# Fitting a nanobody to a Maribacter lumazine-binding protein

This site on a lumazine-binding protein from Maribacter posed a mixed chemical problem: aromatic and aliphatic side chains lay beside both acidic and basic ones. A binder had to cover greasy surface while accommodating charges of either sign.

Target sequence: MKYIYVLFTLLACSIVNAQLEEEVKVRVAIEQFFYAFNNRNELAIKKLVSPDVLIQTIGLNVQNKMIVRTENFNDLINFIITTPDSISFKEKILDYNIQIDGGMAHVWAPYEFWYNEEFSHCGVNSFQLFKDDDTWKIIYLVDTRRKEECNQVSDKN

Starting nanobody: QWQLVESGGGLVQAGGSLRLSCTASGFTFSKKDMGWYRQTAGNEREWVAFILSKGSTDYADSVKGRFTISRDNAKNTVYLQMNSLKPEDTAVYYCAAIVVGSPEGGHRLGHYWGQGTPVTVSS

Computed backbone of the complex, before any changes:
């Protein structure tokens, strides 16, 4: 009886440590992606995504209709590298909610976007990642965008 | 519906001047950062000048001191005054609005483009 409890406890601790280590790797990949984005680092961004990455956004268009739009990754990169230094932008990630199943990960990451040091909008990033050898790469990103209900906690005052 | 319409292009001799205009509709112009880009055949568009909604300007090194960007918020219009023109300034000139937070412009940020106005500088 006592040896069974010890073996079970050791096995459970090893499983928990392996999952925590893998979650950290996934979080670091997403953190590095936003660091590269915020710093306009084309090479670093490209190392963190698959060649065929799919990028989408969901939000209201000018007719106030909810739509989905697919974005070309090369257009995103070209904008970043051709934007003058006088324009600044920053994506702030508020939280990371990570799920992992083998070589697949999902990240639910609420965000704020700041443009020329002013708040622009908020939403959630939904990432899908693939473990390519030892490297987590983004294969799909979809986000939501809104200017309302961005920080319900701050309304307490 | 967003719309950007460029005008003022044409043929001019080297050393001459042109003034490009870009009239906007369908969005709050006074709150948008605006820019000019140009494109020669077989090449990607290159940045020429930007003017922020708050009035600050910036220029590509190749045009600094010769080109001036300005805006008139009452007319929803951005201008590019091009002086001391050179044959290498020959291109199609595009007006752009910086799109932030709206799906029309792409991921977080992007350009909304006009149709372009051709400029030819002859020697």
């Amino acid at each position: 009886m006592k040896y069974i409890y010890v073996l079970f406890t050791l096995l459970a601790c090893s499983i928990v440590n392996a999952q925590l280590e893998e979650e950290v790797k996934v979080r670091v990949a997403i953190e590095q992606f936003f660091y590269a984005f915020n710093n306009r680092n084309e090479l670093a961004i490209k190392k963190l995504v698959s060649p065929d990455v799919l990028i989408q956004t969901i939000g209201l268009n000018v007719q106030n209709k909810m739509i989905v739009r697919t974005e070309n990754f090369n257009d995103l990169i070209n904008f970043i590298i051709t934007t003058p230094d006088s324009i600044s932008f920053k994506e702030k990630i508020l939280d990371y909610n990570i799920q992992i199943d083998g070589g697949m990960a999902h990240v639910w990451a609420p965000y704020e976007f700041w443009y020329n040091e002013e708040f622009s909008h908020c939403g959630v990033n939904s990432f899908q990642l693939f473990k390519d050898d030892d490297t987590w790469k983004i294969i799909y990103l979809v986000d939501t965008r809104r200017k309302e209900e961005c920080n319900q906690v701050s309304d307490k005052n | 519906q967003w719309q950007l319409v460029e005008s003022g292009g044409g043929l001019v001799q080297a050393g001459g001047s042109l003034r490009l205009s870009c009239t906007a509709s369908g969005f709050t112009f006074s709150k948008k950062d605006m820019g000019w880009y140009r494109q020669t055949a077989g090449n990607e568009r290159e940045w020429v000048a930007f003017i922020l909604s708050k009035g600050s300007t910036d220029y590509a090194d190749s045009v600094k001191g010769r080109f001036t960007i300005s805006r008139d918020n009452a007319k929803n219009t951005v201008y590019l005054q091009m002086n001391s023109l050179k044959p290498e300034d020959t291109a199609v000139y595009y007006c752009a609005a910086i799109v932030v937070g709206s799906p029309e412009g792409g991921h977080r940020l992007g350009h909304y483009w006009g149709q372009g106005t051709p400029v030819t500088v002859s020697s």

All structures and binding effects were computed, not measured. Each candidate was compared with the reference, the best design up to that point. Mutations are always in the binder, and numbering is sequential along each chain rather than by an antibody scheme.

## Candidate 1: R108F

In CDR3, R108 formed salt bridges with target E91 and D143 and lay against F37, Y111 and F113. In the prediction, R108F appeared neutral, and the reference stayed. The phenyl ring met target F33, F34, F37 and L76, so hydrophobic burial may have offset the lost salt bridges.

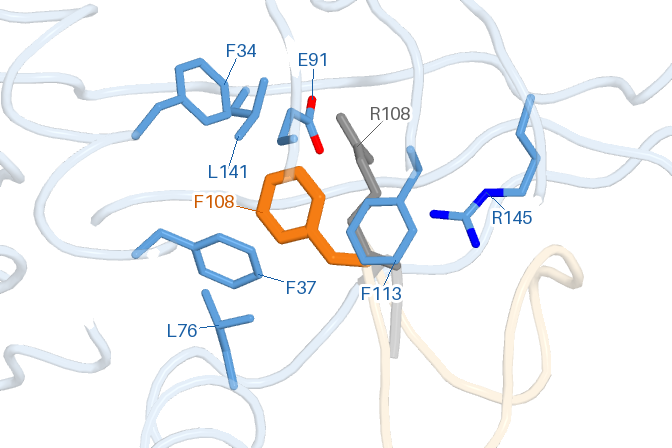
R108F near target F34, F37, L76 and E91, with the old side chain gray, the new one orange and target residues blue. These views use one predicted model apiece and draw its polar contacts as dashes; the text goes by what most predictions agree on, which may be fewer bonds.

## Candidate 2: I98V and G101R

Also in CDR3, I98 rested on target F79 and Y115, while G101 grazed S120, H121 and R145. The variant was predicted to be affinity-enhancing and became the reference. V98 kept both partners, R101 only brushed the target, and binder framework residue Y37 gained a hydrogen bond to the target T82 backbone. These contacts did not clearly explain the gain.

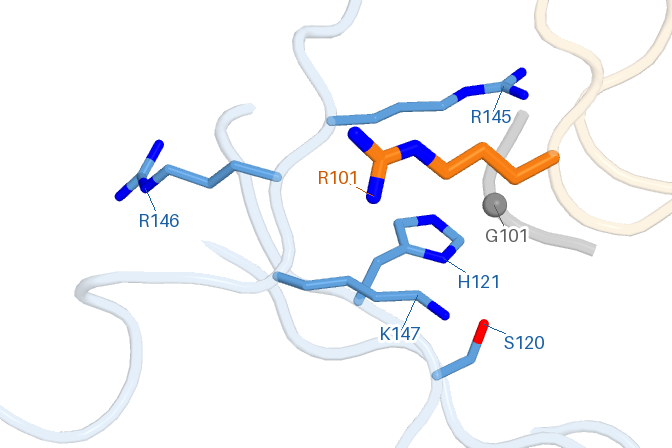
G101R beside target S120, H121, R145 and K147.

## Candidate 3: D33Q and V98A

D33 in CDR1 hydrogen-bonded to target Y115 and N116, and V98 touched F79 and Y115. For this variant, predicted affinity declined sharply, and it was dropped. No reliable pose emerged. Both mutations may have weakened the grip around target Y115, but their effects could not be separated.

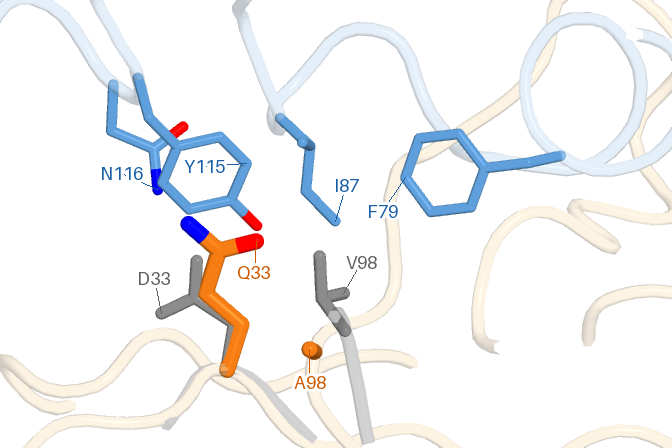
D33Q and V98A laid onto the reference pose, near target F79, Y115 and N116.

## Candidate 4: G106R and L109D

In CDR3, G106 skimmed target R69, E71 and R145, while L109 nestled among F37, L76, F79, F89 and F113. With both changed, the modelled hold was far looser, so neither was kept. The binder could not be placed with confidence. Burying a carboxylate among phenyl rings was probably costly, though the added arginine may also have hurt.

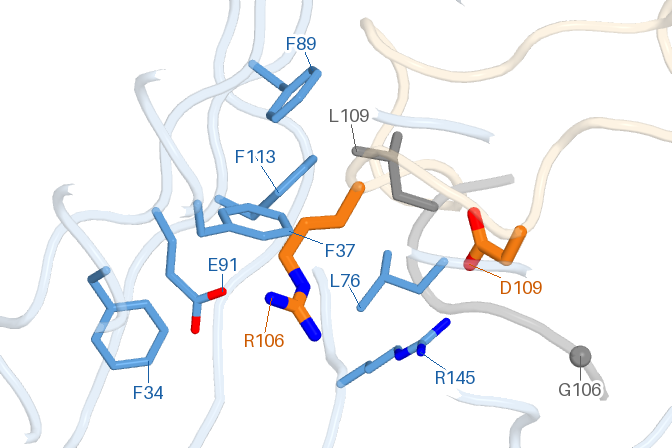
G106R and L109D laid onto the reference pose, near target F37, L76, F89, F113 and R145.

## Candidate 5: L109P

Here L109 alone was replaced within that hydrophobic cluster. Comparing L109P with the reference gave the reference a large predicted advantage, and leucine stayed. There was no dependable pose to inspect. Proline has less reach and restricts the backbone, either of which could have spoiled the fit.

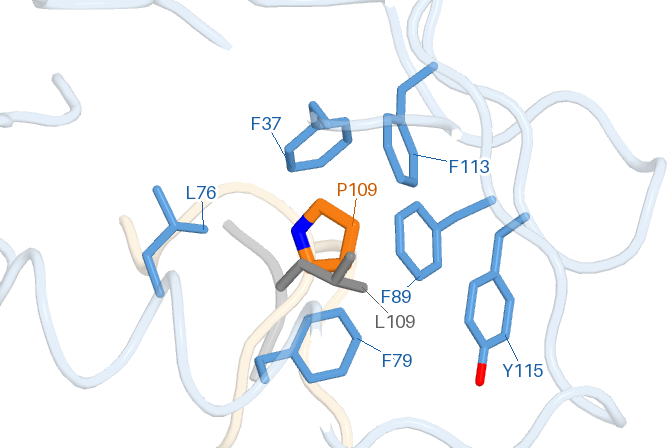
L109P among target F37, L76, F79, F89 and F113.

## Candidate 6: S102Q and P103R

These CDR3 residues made only glancing contacts, S102 with target R145 and P103 with target L60 and V62. Checked in silico, the pair looked like an upgrade and was carried forward. Q102 hydrogen-bonded to target S120 and K147. R103 formed a salt bridge with target E148 and a backbone hydrogen bond with L60. Longer polar side chains probably helped, as may the backbone NH that proline lacks, but neither mutation was tested alone.

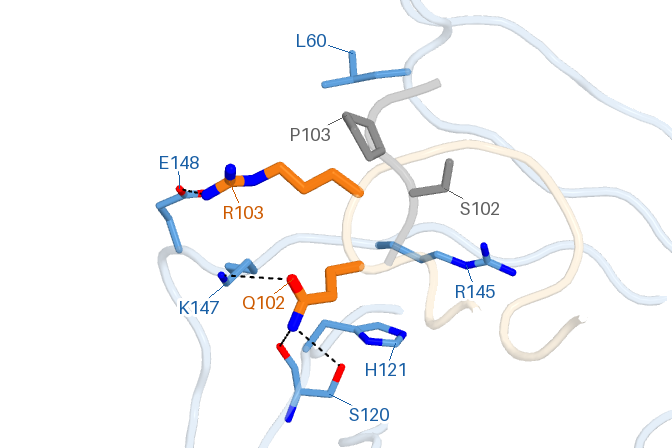
S102Q and P103R near target L60, S120, K147 and E148, with the old binder laid onto the new pose.

## Candidate 7: G106K and R108H

The G106 backbone now hydrogen-bonded to target T57, E71 and R145, and R108 paired with E91 and D143. By the calculation, these mutations appeared to compromise binding severely, and both were discarded. K106 reached target D75, but H108 formed neither of arginine's salt bridges, and binder R103 lost its contacts with L60, K147 and E148. One new ion pair apparently could not repay disruption along the loop.

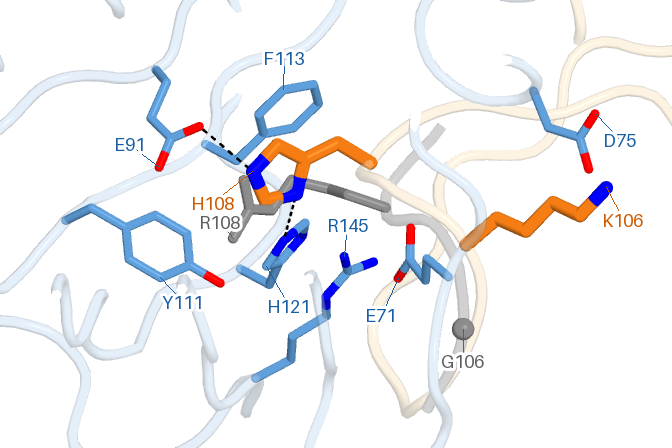
G106K and R108H near target D75, E91, Y111 and H121.

## Candidate 8: V98I

V98 lay against target F79 and Y115, and this mutation restored the starting residue. V98I was classed as affinity-enhancing in the prediction and became the reference. Isoleucine also reached target I87, suggesting that its extra carbon filled the patch better. In hindsight, G101R was the likelier contributor in candidate 2.

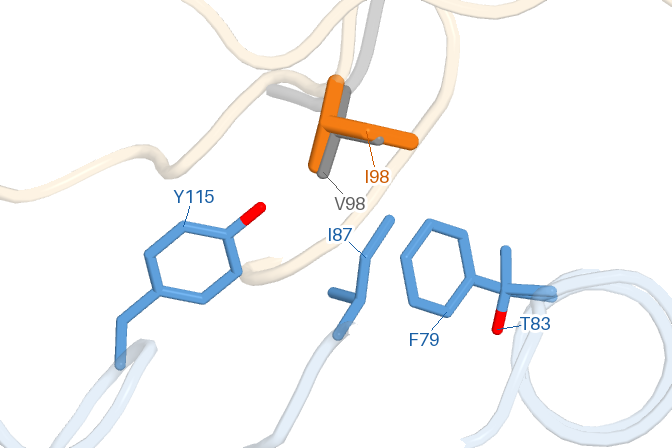
V98I beside target F79, T83, I87 and Y115.

## Candidate 9: G105R

G105 in CDR3 shared a backbone hydrogen bond with target L60. For G105R, computed affinity declined, and the reference stood. The binder adopted a different pose, in which R105 merely grazed target Q99. A long cation may have been unwelcome near target R69 in the original arrangement.

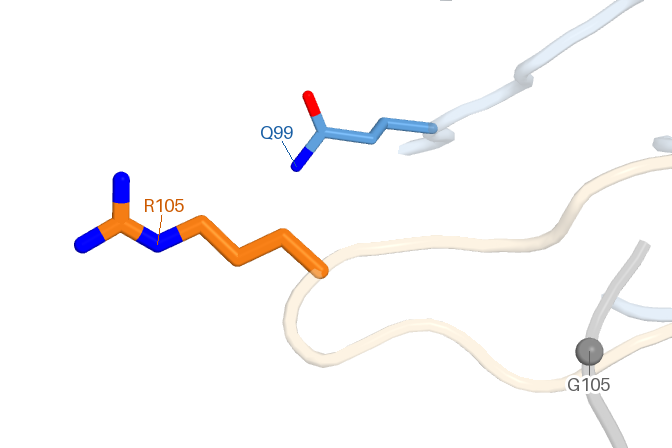
G105R near target Q99, with the old binder laid onto the new pose.

## Candidate 10: R103E

R103 bonded to the target L60 backbone, leaned on K147 and paired with E148. The change reversed its charge; the predicted hold was looser, so arginine stayed. E103 formed a salt bridge with target K147, but binder positions 103, 105, 106 and 107 each lost a backbone hydrogen bond. The new pairing may have drawn the loop out of alignment.

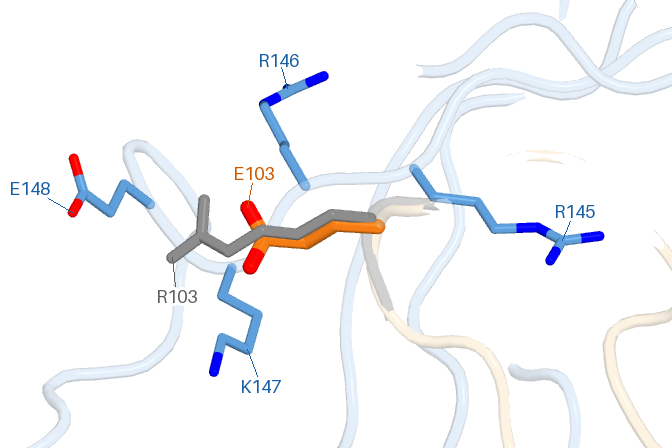
R103E beside target R145, R146, K147 and E148.

## Candidate 11: G105V

G105 still held target L60 through its backbone alone. Between G105V and the reference, the predicted advantage went to the variant, which was adopted. Valine preserved that bond and added packing against target G59, I67 and R69. A compact, uncharged side chain seemed to cover surface that glycine left bare.

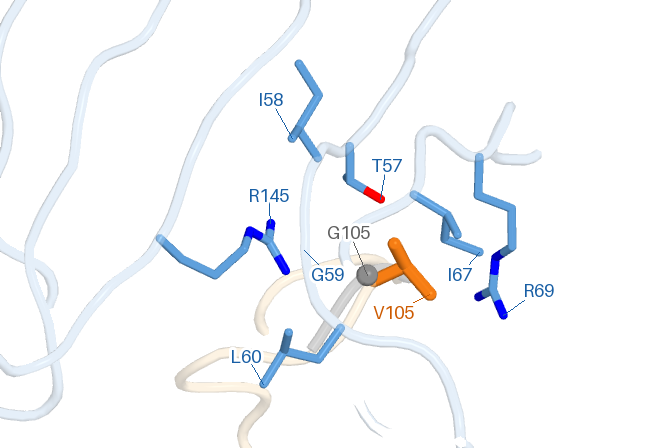
G105V against target G59, L60, I67 and R69.

## Candidate 12: E104W and V105L

In CDR3, the E104 backbone hydrogen-bonded to target R145, and V105 covered G59, I67 and R69. Checked computationally, the pair looked like a major downgrade and was set aside. No trustworthy pose was obtained. Added bulk or the lost negative charge could have been responsible.

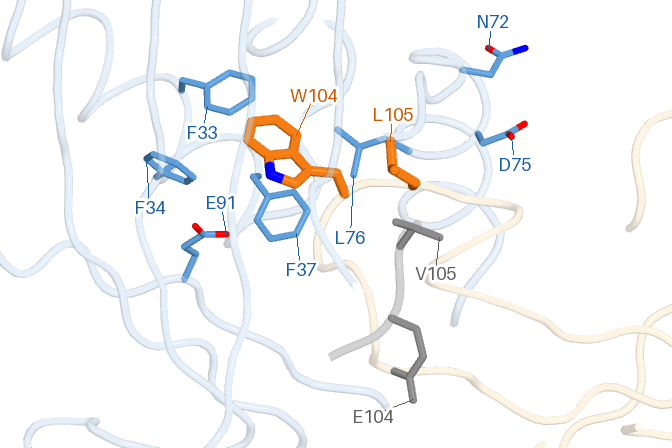
E104W and V105L laid onto the reference pose, with target F33, F34, F37 and L76.

## Candidate 13: R101K

R101 sat near the like charge of target R69. In the model, R101K appeared neutral, and arginine was retained. Lysine made only light contact with target H121 and R145, consistent with a peripheral position that accepted either cation.

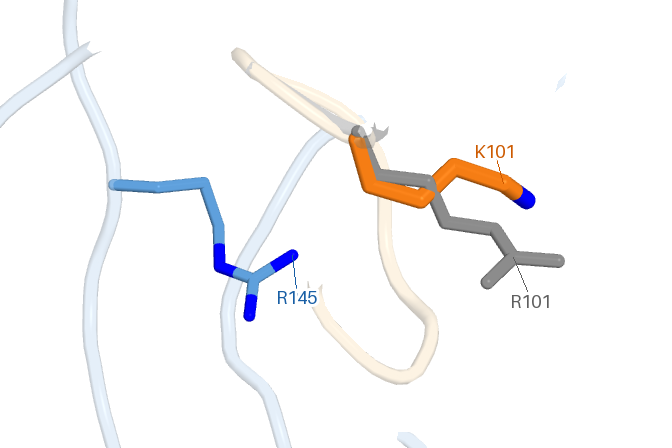
R101K near target R145.

## Candidate 14: V105Y and R108Q

V105 rested on target G59, I67 and R69, while R108 bridged to E91 and D143. The variant was predicted to be strongly affinity-lowering and was not kept. The pose shifted, leaving Y105 without a stable partner and Q108 against target E71. Tyrosine may have been too large, and glutamine offered neither charge nor an aromatic face, but the blame could not be divided.

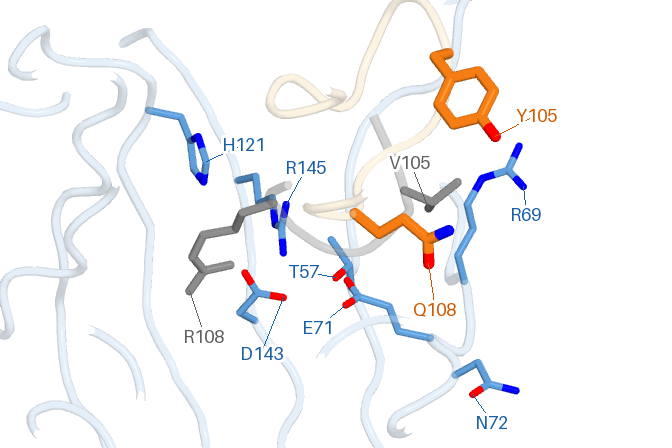
V105Y and R108Q with target R69, E71, D143 and R145.

## Candidate 15: V105H

This time V105, on the same target patch, was changed alone. For V105H, predicted affinity held steady, and valine remained. Histidine kept the packing and the backbone bond to target L60 and also touched N61. The position therefore seemed to tolerate a modest ring without benefiting further.

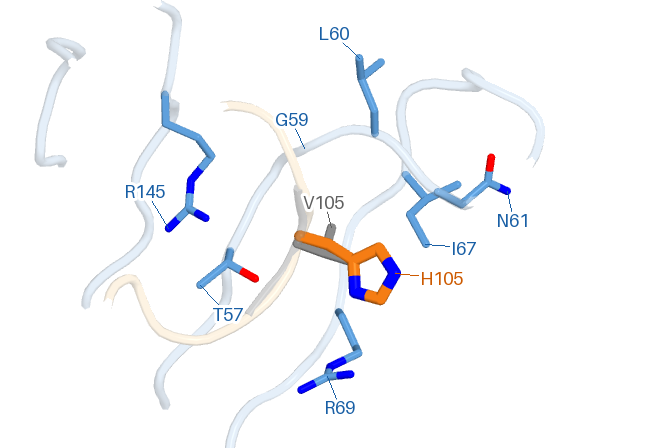
V105H near target G59, L60, N61, I67 and R69.

## What the predictions favor

The best design was candidate 11, predicted to bind far better than the start. It carried G101R, S102Q, P103R and G105V, with isoleucine restored at position 98.

Final sequence: QWQLVESGGGLVQAGGSLRLSCTASGFTFSKKDMGWYRQTAGNEREWVAFILSKGSTDYADSVKGRFTISRDNAKNTVYLQMNSLKPEDTAVYYCAAIVVRQREVGHRLGHYWGQGTPVTVSS

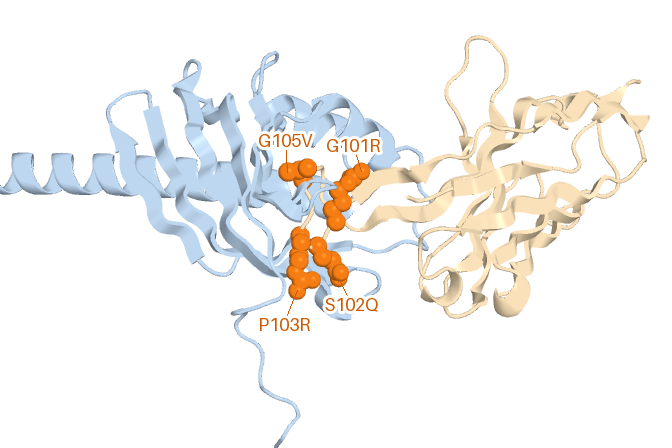
The final complex, with the target pale blue, the binder pale orange and side chains that differ from the start as orange spheres.

CDR3 carried most of the modelled interface. The predictions favored aliphatic side chains at binder positions 98 and 109, isoleucine and leucine respectively, against the aromatic surface around target F79 and Y115. Position 108 accepted either arginine, pairing with target E91 and D143, or phenylalanine, using nearby hydrophobic surface.

Along the loop, they favored Q102 together with R103, reaching target S120 and E148, and valine or histidine at 105, preserving the backbone bond to target L60. Either arginine or lysine served at 101. Binder D33, G106 and H107 supplied hydrogen bonds, and W47 and F50 covered target P84, though none was varied alone.

The predictions argued against proline at 109, glutamate at 103 and arginine at 105. Aspartate at 109, long cations at 106, histidine or glutamine at 108, extra bulk at 104 and 105, and D33Q with V98A all fared badly in paired mutations, so those warnings are less specific. A new salt bridge gave no predicted gain when the loop lost backbone hydrogen bonds along with it.